The binder, an antibody Fv, covers a patch of helices and loops on a Tox-MPTase4 domain-containing protein from Flavobacteriaceae, where lysines and aspartates mingle with leucines and a tyrosine. All structures and outcomes here are computer predictions, and none has been measured.

Target sequence: MIKNSTELIAFHEMSHVKHFEEVGEVVYKNLKDLDKEMYVWKQILNNRSKWTKVELNDALKSINRLRVKKYDLEPIKIK

Starting design: VH: DVQLQESGPSLVKPSQTLSLTCSVTGDSITSDDWSWIRKFPGNRLEYMGYVSDSGSTVYNPSLKSRISITRDTSKNQYYLDLNSVTTEDTATYYCANENKGYWGQGTLVTVSA VL: DIVLTQSPATLSVTPGNSVSLSCRASQSVGTALHWYQQKSHESPRLLIKYSSKLLSGIPSRFRGRGRGTRFRLSINSVETEDFGMYFCQQRLFKLNTFGGGTKLEIK

Here is the predicted structure of the unmutated complex.
């Protein structure tokens, strides 16, 4: 669990880098935190087989805290 | 219920600083982004900027040399300062939490000699 | 900088008829496009968030759709209380840019 959490943290940060490289500095700096974190969530989900259910649930809770508390959006649900 | 109320002068002379206060009740200003928006006499809305939950600010580039948005978390208030105003700054000024859809009632500020 | 262009600038309609309002973005905003109504002497009222999500308490005659750079707000069977200004707003970028507005007025 702790090793997987460390790998998830590293993947999270690398997903931000990937996003930056895809859209460029000007666009990236002007994006909201919601869209940056949603990109990362989609990367985590697209690589679902790398993660335990606990790791996926932690990532899900993190994105849903941002969505619900800050942006008044419905929480994401996964099967 | 969350309430936002703008307060400040309704008349400001050219070259002076327009200073407004938004008083927030029913929610903490450290929990979200809090913005200033203005409506010109021609019904055009302009997003002026915001202060984030962390206290960082983002300003409209057209105003960046003249605008300052600050907050006092102990009073649950945030502020707009707009320097060096002209008659073109005459507008109704709103404070808002746009993510949750809360707006103040607006305050008309007239810039006139 | 992103520009939102609303058309038409003014739309005259007889109550009971349906209308469609257009908002076009100079670059893609995905689905991060909100619609507001503002009546005389009132604060803006959020109607639709994220292109198509109707807020609680907003009549079902309001409908939003679109993604990318092209968005529409439809009002089926316009009622007298619907007259006023309508604004689109993008919410993808940090500065929540507004469109120039469409005035909906009685014909």
């Amino acid at each position: 669990m702790i090793k997987n959490s460390t790998e998830l943290i590293a993947f999270h940060e690398m997903s931000h880098v990937k996003h930056f490289e895809e859209v460029g500095e000007v666009v990236y700096k002007n994006l909201k935190d919601l869209d940056k974190e949603m990109y990362v969530w989609k990367q985590i989900l697209n690589n679902r087989s790398k993660w335990t259910k606990v790791e996926l649930n932690d990532a899900l809770k993190s994105i849903n805290r941002l969505r619900v508390k800050k942006y008044d959006l419905e929480p994401i649900k996964i099967k | 219920d969350v309430q936002l109320q703008e307060s400040g002068p309704s008349l400001v002379k050219p070259s002076q600083t327009l200073s407004l206060t938004c008083s927030v009740t029913g929610d903490s200003i450290t929990s979200d982004d809090w913005s200033w928006i203005r409506k010109f006499p021609g019904n055009r809305l302009e997003y002026m900027g915001y202060v984030s939950d962390s206290g960082s600010t983002v300003y409209n580039p057209s105003l960046k040399s003249r605008i300052s948005i600050t907050r006092d978390t102990s009073k649950n208030q945030y502020y707009l300062d707009l320097n060096s105003v002209t008659t073109e700054d005459t507008a109704t000024y709103y404070c808002a939490n746009e993510n949750k859809g809360y707006w103040g009632q607006g305050t008309l500020v007239t810039v006139s000699a | 900088d992103i520009v939102l262009t609303q058309s038409p600038a003014t739309l005259s309609v007889t109550p009971g008829n349906s209308v469609s309002l257009s908002c076009r973005a100079s670059q893609s905003v995905g689905t991060a496009l909100h619609w507001y109504q503002q009546k005389s002497h009132e604060s803006p009222r959020l109607l639709i968030k994220y292109s198509s999500k109707l807020l609680s308490g907003i009549p079902s005659r309001f409908r939003g759709r679109g993604r990318g750079t092209r968005f529409r707000l439809s009002i089926n069977s316009v009622e007298t209380e619907d007259f006023g200004m309508y604004f689109c707003q993008q919410r993808l970028f940090k500065l929540n840019t507004f469109g120039g507005g469409t005035k909906l007025e009685i014909k």

H: and L: mark the binder's heavy and light chains, and residues without a prefix belong to the target. Numbering is sequential along each chain, rather than following an antibody scheme. Each design is built from and compared with the working design, the best so far.

## Design 1

What happens when the starting design takes H:p.Asp32Asn and L:p.Leu54Arg?

The modelled interface improves, and both mutations carry forward. In CDR-H1, H:Asp32 only grazes Lys69 and Lys70, whereas H:Asn32 hydrogen-bonds to the Lys70 backbone. An amide can donate a hydrogen bond where a carboxylate cannot, which may explain the gain. L:54 makes no lasting contact either way, though its contribution is not tested separately.

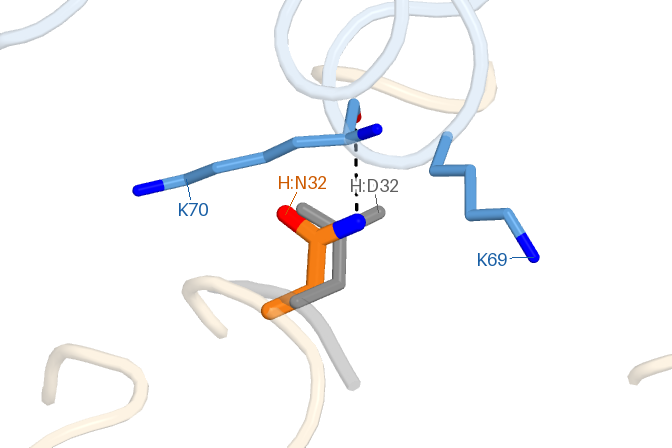
H:p.Asp32Asn beside Lys69 and Lys70, with the old side chain gray, the new one orange and target residues blue. In every panel, a dashed line is a polar contact in that particular model; a bond that most other predictions lack is treated as absent in the text.

## Design 2

How does H:p.Asn32Asp fare alongside L:p.Leu92Lys?

The modelled interface deteriorates. In CDR-L3, L:Lys92 forms a salt bridge with Asp35 but gives up the leucine's packing on Leu31 and Asp35 and its backbone bond to Lys32. The heavy chain loses the H:Asn32 bond, the H:Asp53 salt bridge to Lys70 and the H:Lys100 bond to the Lys69 backbone. The new charge pair apparently cannot compensate.

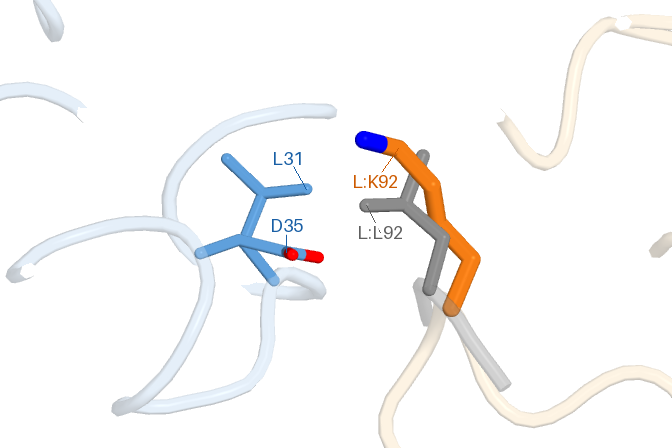
L:p.Leu92Lys with Leu31 and Asp35.

## Design 3

What comes of combining H:p.Asn99Thr, H:p.Lys100Phe and L:p.Leu92Ser?

The modelled interface deteriorates sharply, and no reliable binding arrangement emerges. In the working design, H:Asn99 rests against Tyr71, H:Lys100 touches Lys69 and Asp72, and L:Leu92 lies on Leu31 and Asp35. Altering both CDR3 loops together may remove too much support, but there are no trustworthy new contacts to inspect.

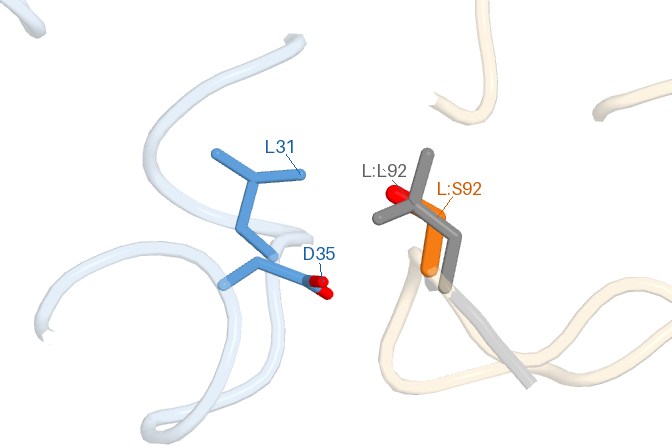
L:p.Leu92Ser with Leu31 and Asp35.

## Design 4

And the heavy-chain pair H:p.Asp53Phe and H:p.Asn99Glu?

Here the modelled interface deteriorates. H:Glu99 stays against Tyr71 and adds a salt bridge to Lys32. In CDR-H2, however, the uncharged H:Phe53 cannot replace the aspartate's salt bridge to Lys70, and the H:Asn32 bond to that residue also disappears. Weakening the hold on Lys70 plausibly outweighs the gain.

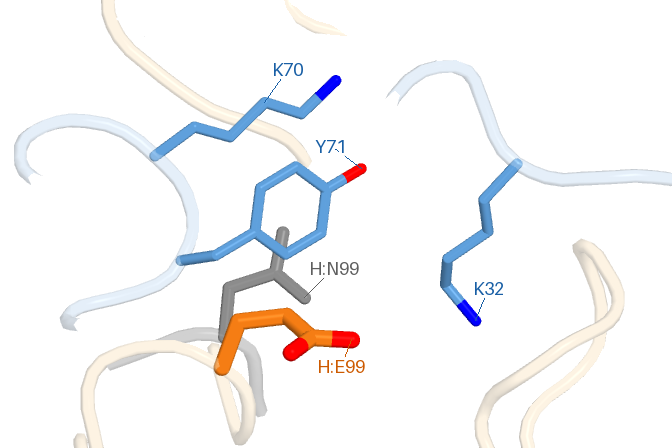
H:p.Asn99Glu with Lys32, Lys70 and Tyr71.

## Design 5

What do two tryptophans, H:p.Asn32Trp and L:p.Arg91Trp, do?

They make the modelled interface deteriorate greatly. H:Trp32 spreads across Lys69 through Asp72 but loses the hydrogen bond to Lys70. L:Trp91 hardly reaches Lys32, to which L:Arg91 makes a backbone bond, and H:Lys100 trades its Lys69 bond for a salt bridge with Asp72. Broad contact seems a poor substitute for these well-placed hydrogen bonds.

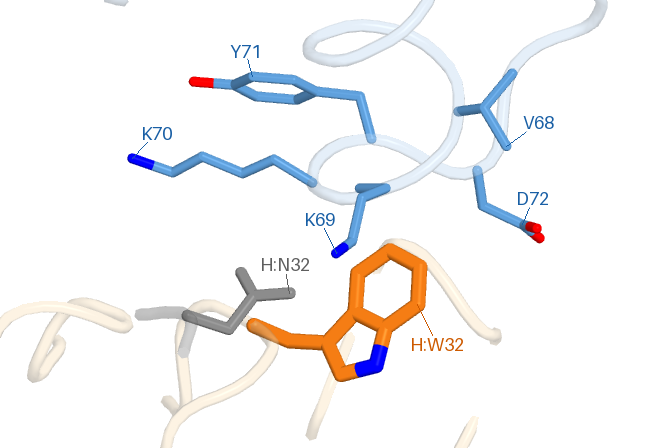
H:p.Asn32Trp with Val68, Lys69, Lys70, Tyr71 and Asp72.

## Design 6

What follows from three added acids, H:p.Asn32Asp, H:p.Ser56Asp and L:p.Leu55Glu?

The modelled interface deteriorates. As in design 2, H:Asp32 only brushes Lys70 and the H:Asp53 salt bridge is lost, a repetition that suggests asparagine suits H:32 better. H:Asp56 finds no steady partner, while L:Glu55, replacing a leucine with no lasting contact, puts negative charge near Asp72.

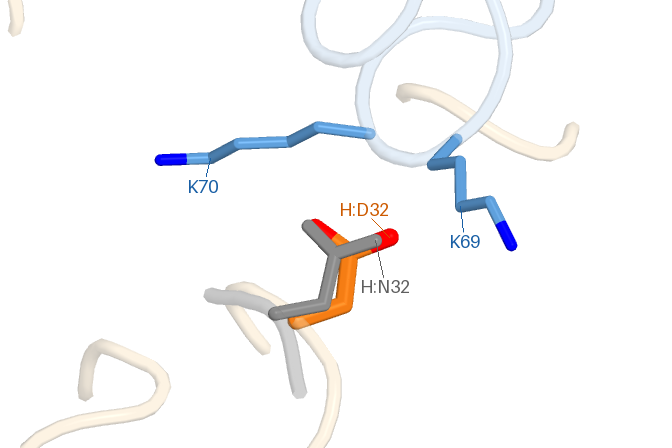
H:p.Asn32Asp with Lys69 and Lys70.

## Design 7

How does L:p.Leu55Glu do when paired with L:p.Asn96Asp?

With this pair, the modelled interface deteriorates. L:Asp96 turns the asparagine's hydrogen bond with Lys32 into a salt bridge, but the backbone bond from L:Arg91 to Lys32 goes. L:Glu55 again sits near Asp72. Either mutation could be responsible, and a new salt bridge alone does not ensure a gain.

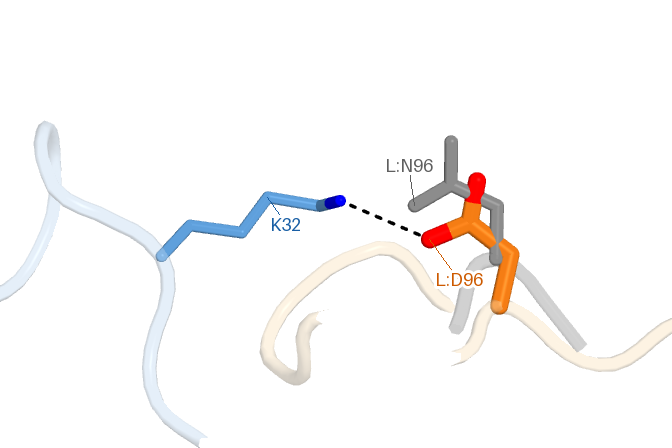
L:p.Asn96Asp with Lys32.

## Design 8

What about L:p.Gly30Lys together with L:p.Leu55Glu?

The modelled interface improves, and both mutations join the working design. In CDR-L1, L:Gly30 has no steady contact, but a lysine there is long enough to form a salt bridge with Asp35. The close approach of two positive charges, L:Arg91 and Lys32, also disappears. Since L:Glu55 still faces the like-charged Asp72, the lysine is the likelier contributor, although it is not tested alone.

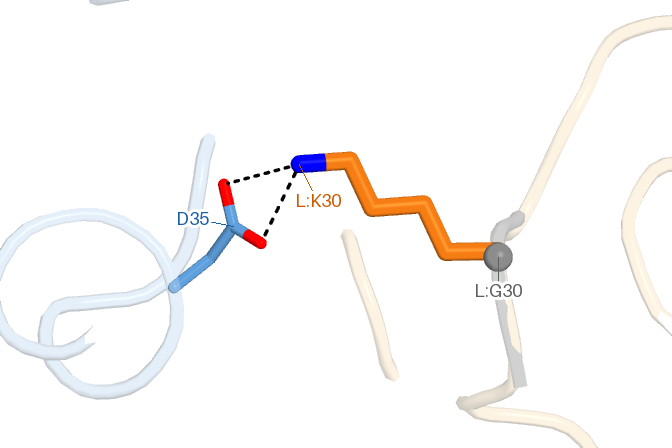
L:p.Gly30Lys with Asp35.

## Design 9

Where do H:p.Asn99Glu, L:p.Leu92Phe and L:p.Phe93Lys lead?

The modelled interface deteriorates severely, leaving no dependable placement for the binder. The original residues pack against Tyr71 (H:Asn99), Leu31 and Asp35 (L:Leu92), and Asn30 and Leu31 (L:Phe93). Changing both hydrophobic neighbours of Leu31, one to a charged residue, may be the problem, but the three effects cannot be separated.

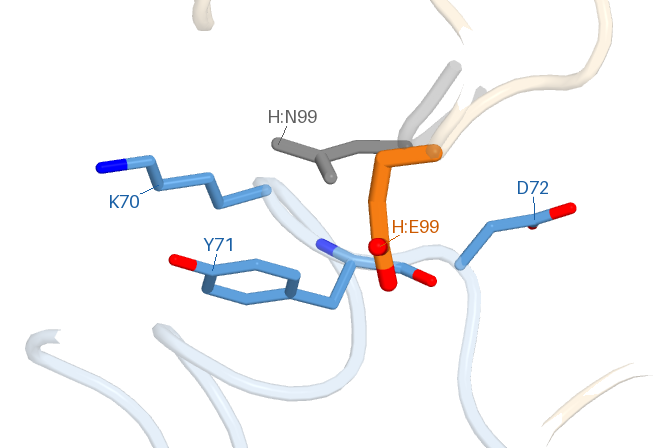
H:p.Asn99Glu, overlaid on the working design's pose, with Lys70, Tyr71 and Asp72.

## Design 10

What is the effect of H:p.Lys100Asp with L:p.Lys94Arg?

It is large: the modelled interface deteriorates. H:Lys100 touches the target only lightly at this stage, but aspartate there brings like charge close to Asp72. L:Arg94 keeps the contacts with Asn30 and gains a backbone bond to Lys32, yet loses the lysine's bond to the Lys29 backbone and its packing on Leu31. Repulsion and a poorer fit may both contribute.

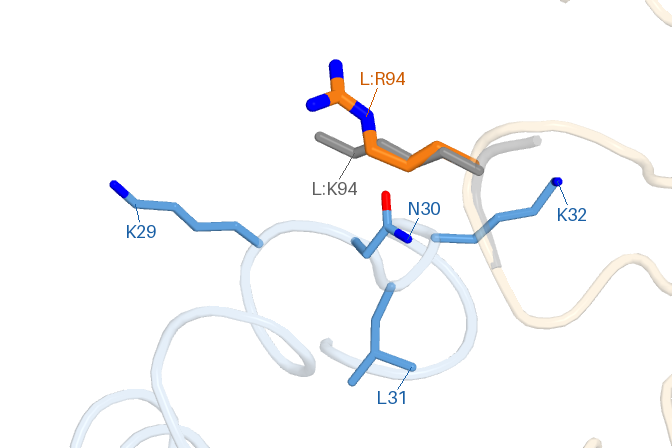
L:p.Lys94Arg with Lys29, Asn30, Leu31 and Lys32.

## Design 11

How do the aromatic mutations L:p.Arg91Phe and L:p.Phe93Trp turn out?

The modelled interface deteriorates markedly. L:Phe91 packs on Tyr71, and L:Trp93 extends the phenylalanine's reach from Asn30 and Leu31 to Val27. Both positions lose their backbone bonds to Lys32, however, while L:Lys94 leaves Leu31 and H:Asn32 loses its Lys70 bond. The bulky rings probably shift how the binder sits.

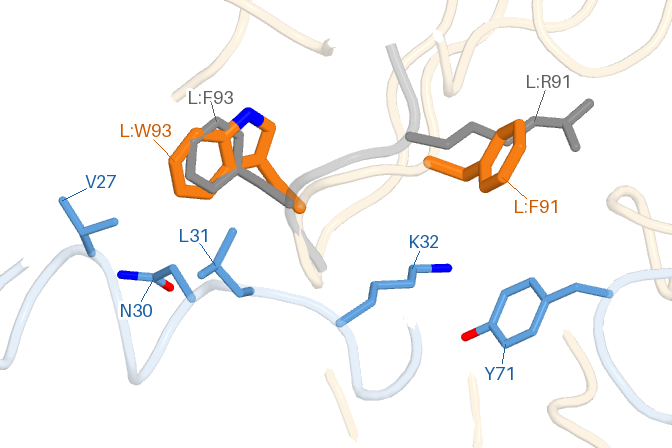
L:p.Phe93Trp and L:p.Arg91Phe with Val27, Asn30, Leu31, Lys32 and Tyr71.

## Design 12

What if the same positions take L:p.Arg91Thr and L:p.Phe93Leu?

The modelled interface deteriorates. L:Thr91 scarcely touches Lys32, and L:Leu93 keeps Asn30 but loses Leu31, with neither retaining its backbone bond to Lys32. H:Glu98 and H:Asn99 pick up Lys32, while framework residue L:Lys49 loses a salt bridge with Asp72. Leucine may cover too little of the surface that phenylalanine fills.

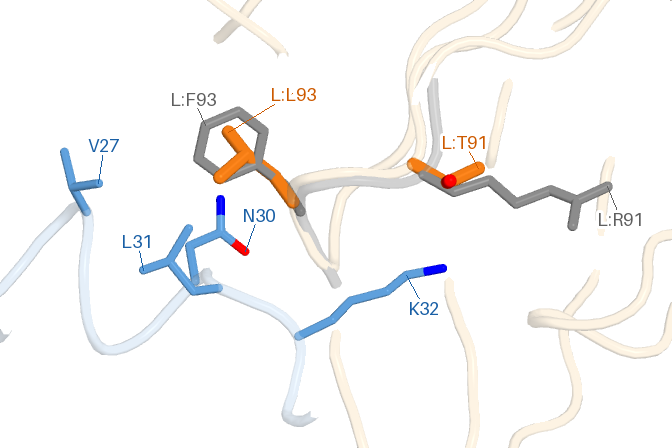
L:p.Phe93Leu and L:p.Arg91Thr with Val27, Asn30, Leu31 and Lys32.

## Design 13

What do L:p.Phe93Gly and L:p.Asn96Gln bring?

The modelled interface deteriorates steeply. Glycine has no side chain to lay against Asn30 and Leu31, and the longer L:Gln96 loses the hydrogen bond to Lys32. Nearby, L:Arg91 and L:Leu92 lose their backbone bonds to Lys32, and L:Leu92 lifts off Leu31. This suggests that the CDR-L3 contacts depend on one another.

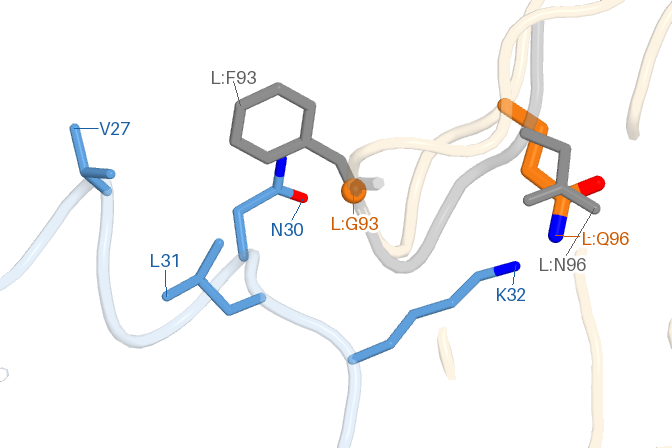
L:p.Phe93Gly and L:p.Asn96Gln with Val27, Asn30, Leu31 and Lys32.

## Design 14

How does the trio H:p.Glu98Asp, L:p.Arg91His and L:p.Leu95Val compare?

The modelled interface improves, so all three enter the working design. The mutated residues' own contacts do not explain why: H:98 and L:95 have no steady partner before or after, and L:His91 only skims Lys32, losing the backbone bond, as does L:Phe93. The benefit may be indirect, since H:Asn99 now hydrogen-bonds to Lys32 and H:Lys100 packs on Lys70 and Asp72.

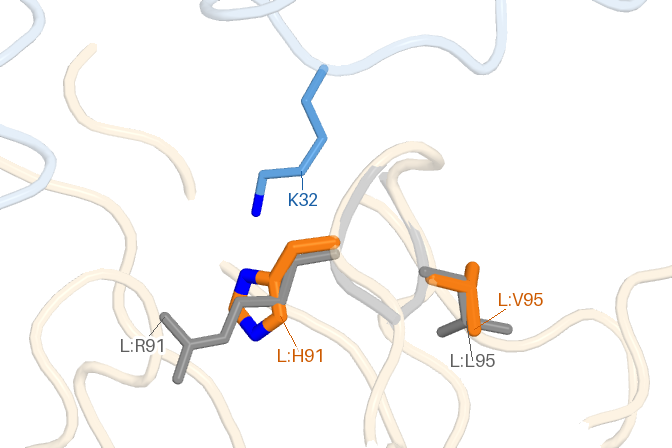
L:p.Arg91His and L:p.Leu95Val with Lys32.

## Design 15

What results from L:p.Tyr50Glu plus L:p.Phe93His?

The modelled interface deteriorates heavily. In CDR-L2, L:Tyr50 lies across Leu34 and Leu73, whereas glutamate touches only Leu73. L:His93 keeps Asn30 but loses Leu31. Each mutation puts a more polar side chain against a hydrophobic surface, a likely cost that new packing of L:Lys49 on Leu73 does not repay.

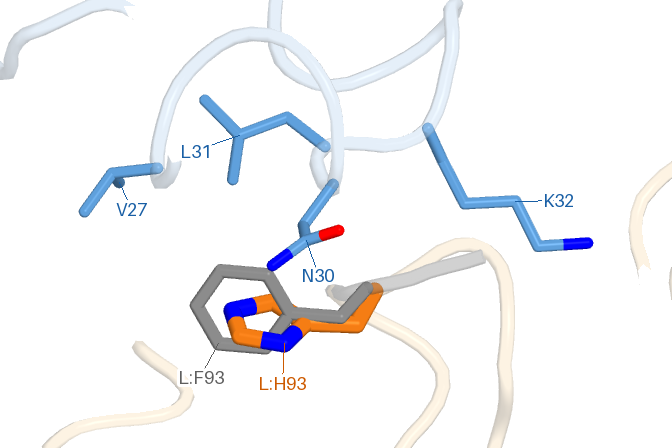
L:p.Phe93His with Val27, Asn30, Leu31 and Lys32.

## Design 16

What happens with H:p.Asn99Asp and L:p.Leu92Lys?

The modelled interface is essentially unchanged, and the working design stays. H:Asp99 converts the Lys32 hydrogen bond into a salt bridge while remaining on Tyr71. Unlike in design 2, L:Lys92 preserves the leucine's packing and backbone bond, probably using its long aliphatic stem. H:Asn32 loses its contacts with Lys70, which may offset any gain.

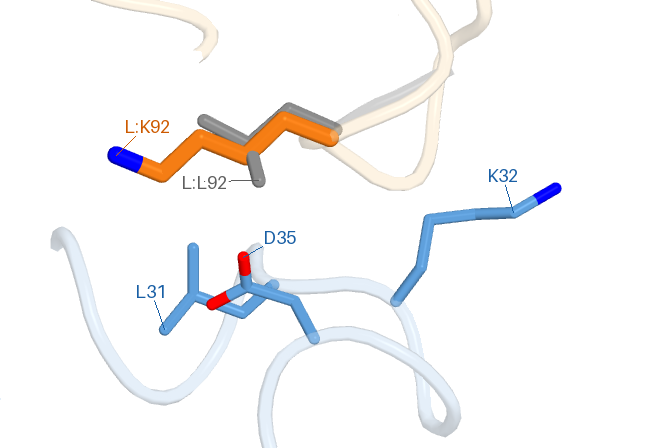
L:p.Leu92Lys with Leu31, Lys32 and Asp35.

## What this target wants

The best overall is design 14, whose modelled interface improves greatly on the start. It carries H:p.Asp32Asn, H:p.Glu98Asp, L:p.Gly30Lys, L:p.Leu54Arg, L:p.Leu55Glu, L:p.Arg91His and L:p.Leu95Val.

Final design: VH: DVQLQESGPSLVKPSQTLSLTCSVTGDSITSNDWSWIRKFPGNRLEYMGYVSDSGSTVYNPSLKSRISITRDTSKNQYYLDLNSVTTEDTATYYCANDNKGYWGQGTLVTVSA VL: DIVLTQSPATLSVTPGNSVSLSCRASQSVKTALHWYQQKSHESPRLLIKYSSKRESGIPSRFRGRGRGTRFRLSINSVETEDFGMYFCQQHLFKVNTFGGGTKLEIK

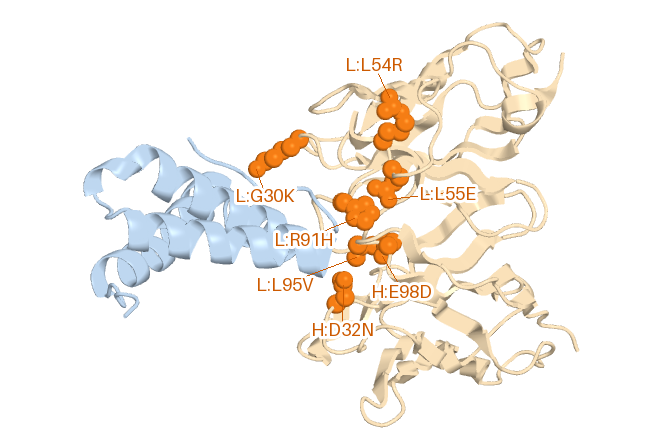
The whole final complex, with the target pale blue, the binder pale orange and side chains that differ from the start as orange spheres.

The predictions favor surrounding Lys70 with acids at H:33 and H:53 and a neutral amide at H:32. A short polar residue at H:99 links Lys32 and Tyr71. Lysines serve at H:100 and L:49, bonding to the backbone of Lys69 and of Tyr71 and Asp72 respectively, and at L:30, pairing with Asp35.

On the hydrophobic surfaces, they favor tyrosine at L:50 over Leu34 and Leu73, and phenylalanine at L:93 over Asn30 and Leu31. L:92 suits a side chain with aliphatic length, and lysine at L:94 fits along Lys29 to Lys32.

Because mutations always come in groups, the cautions are inferences. The predictions disfavor replacing L:Phe93, putting tryptophan or phenylalanine at L:91, placing aspartate at H:32 or H:100, and gaining a salt bridge at the expense of existing packing and backbone bonds.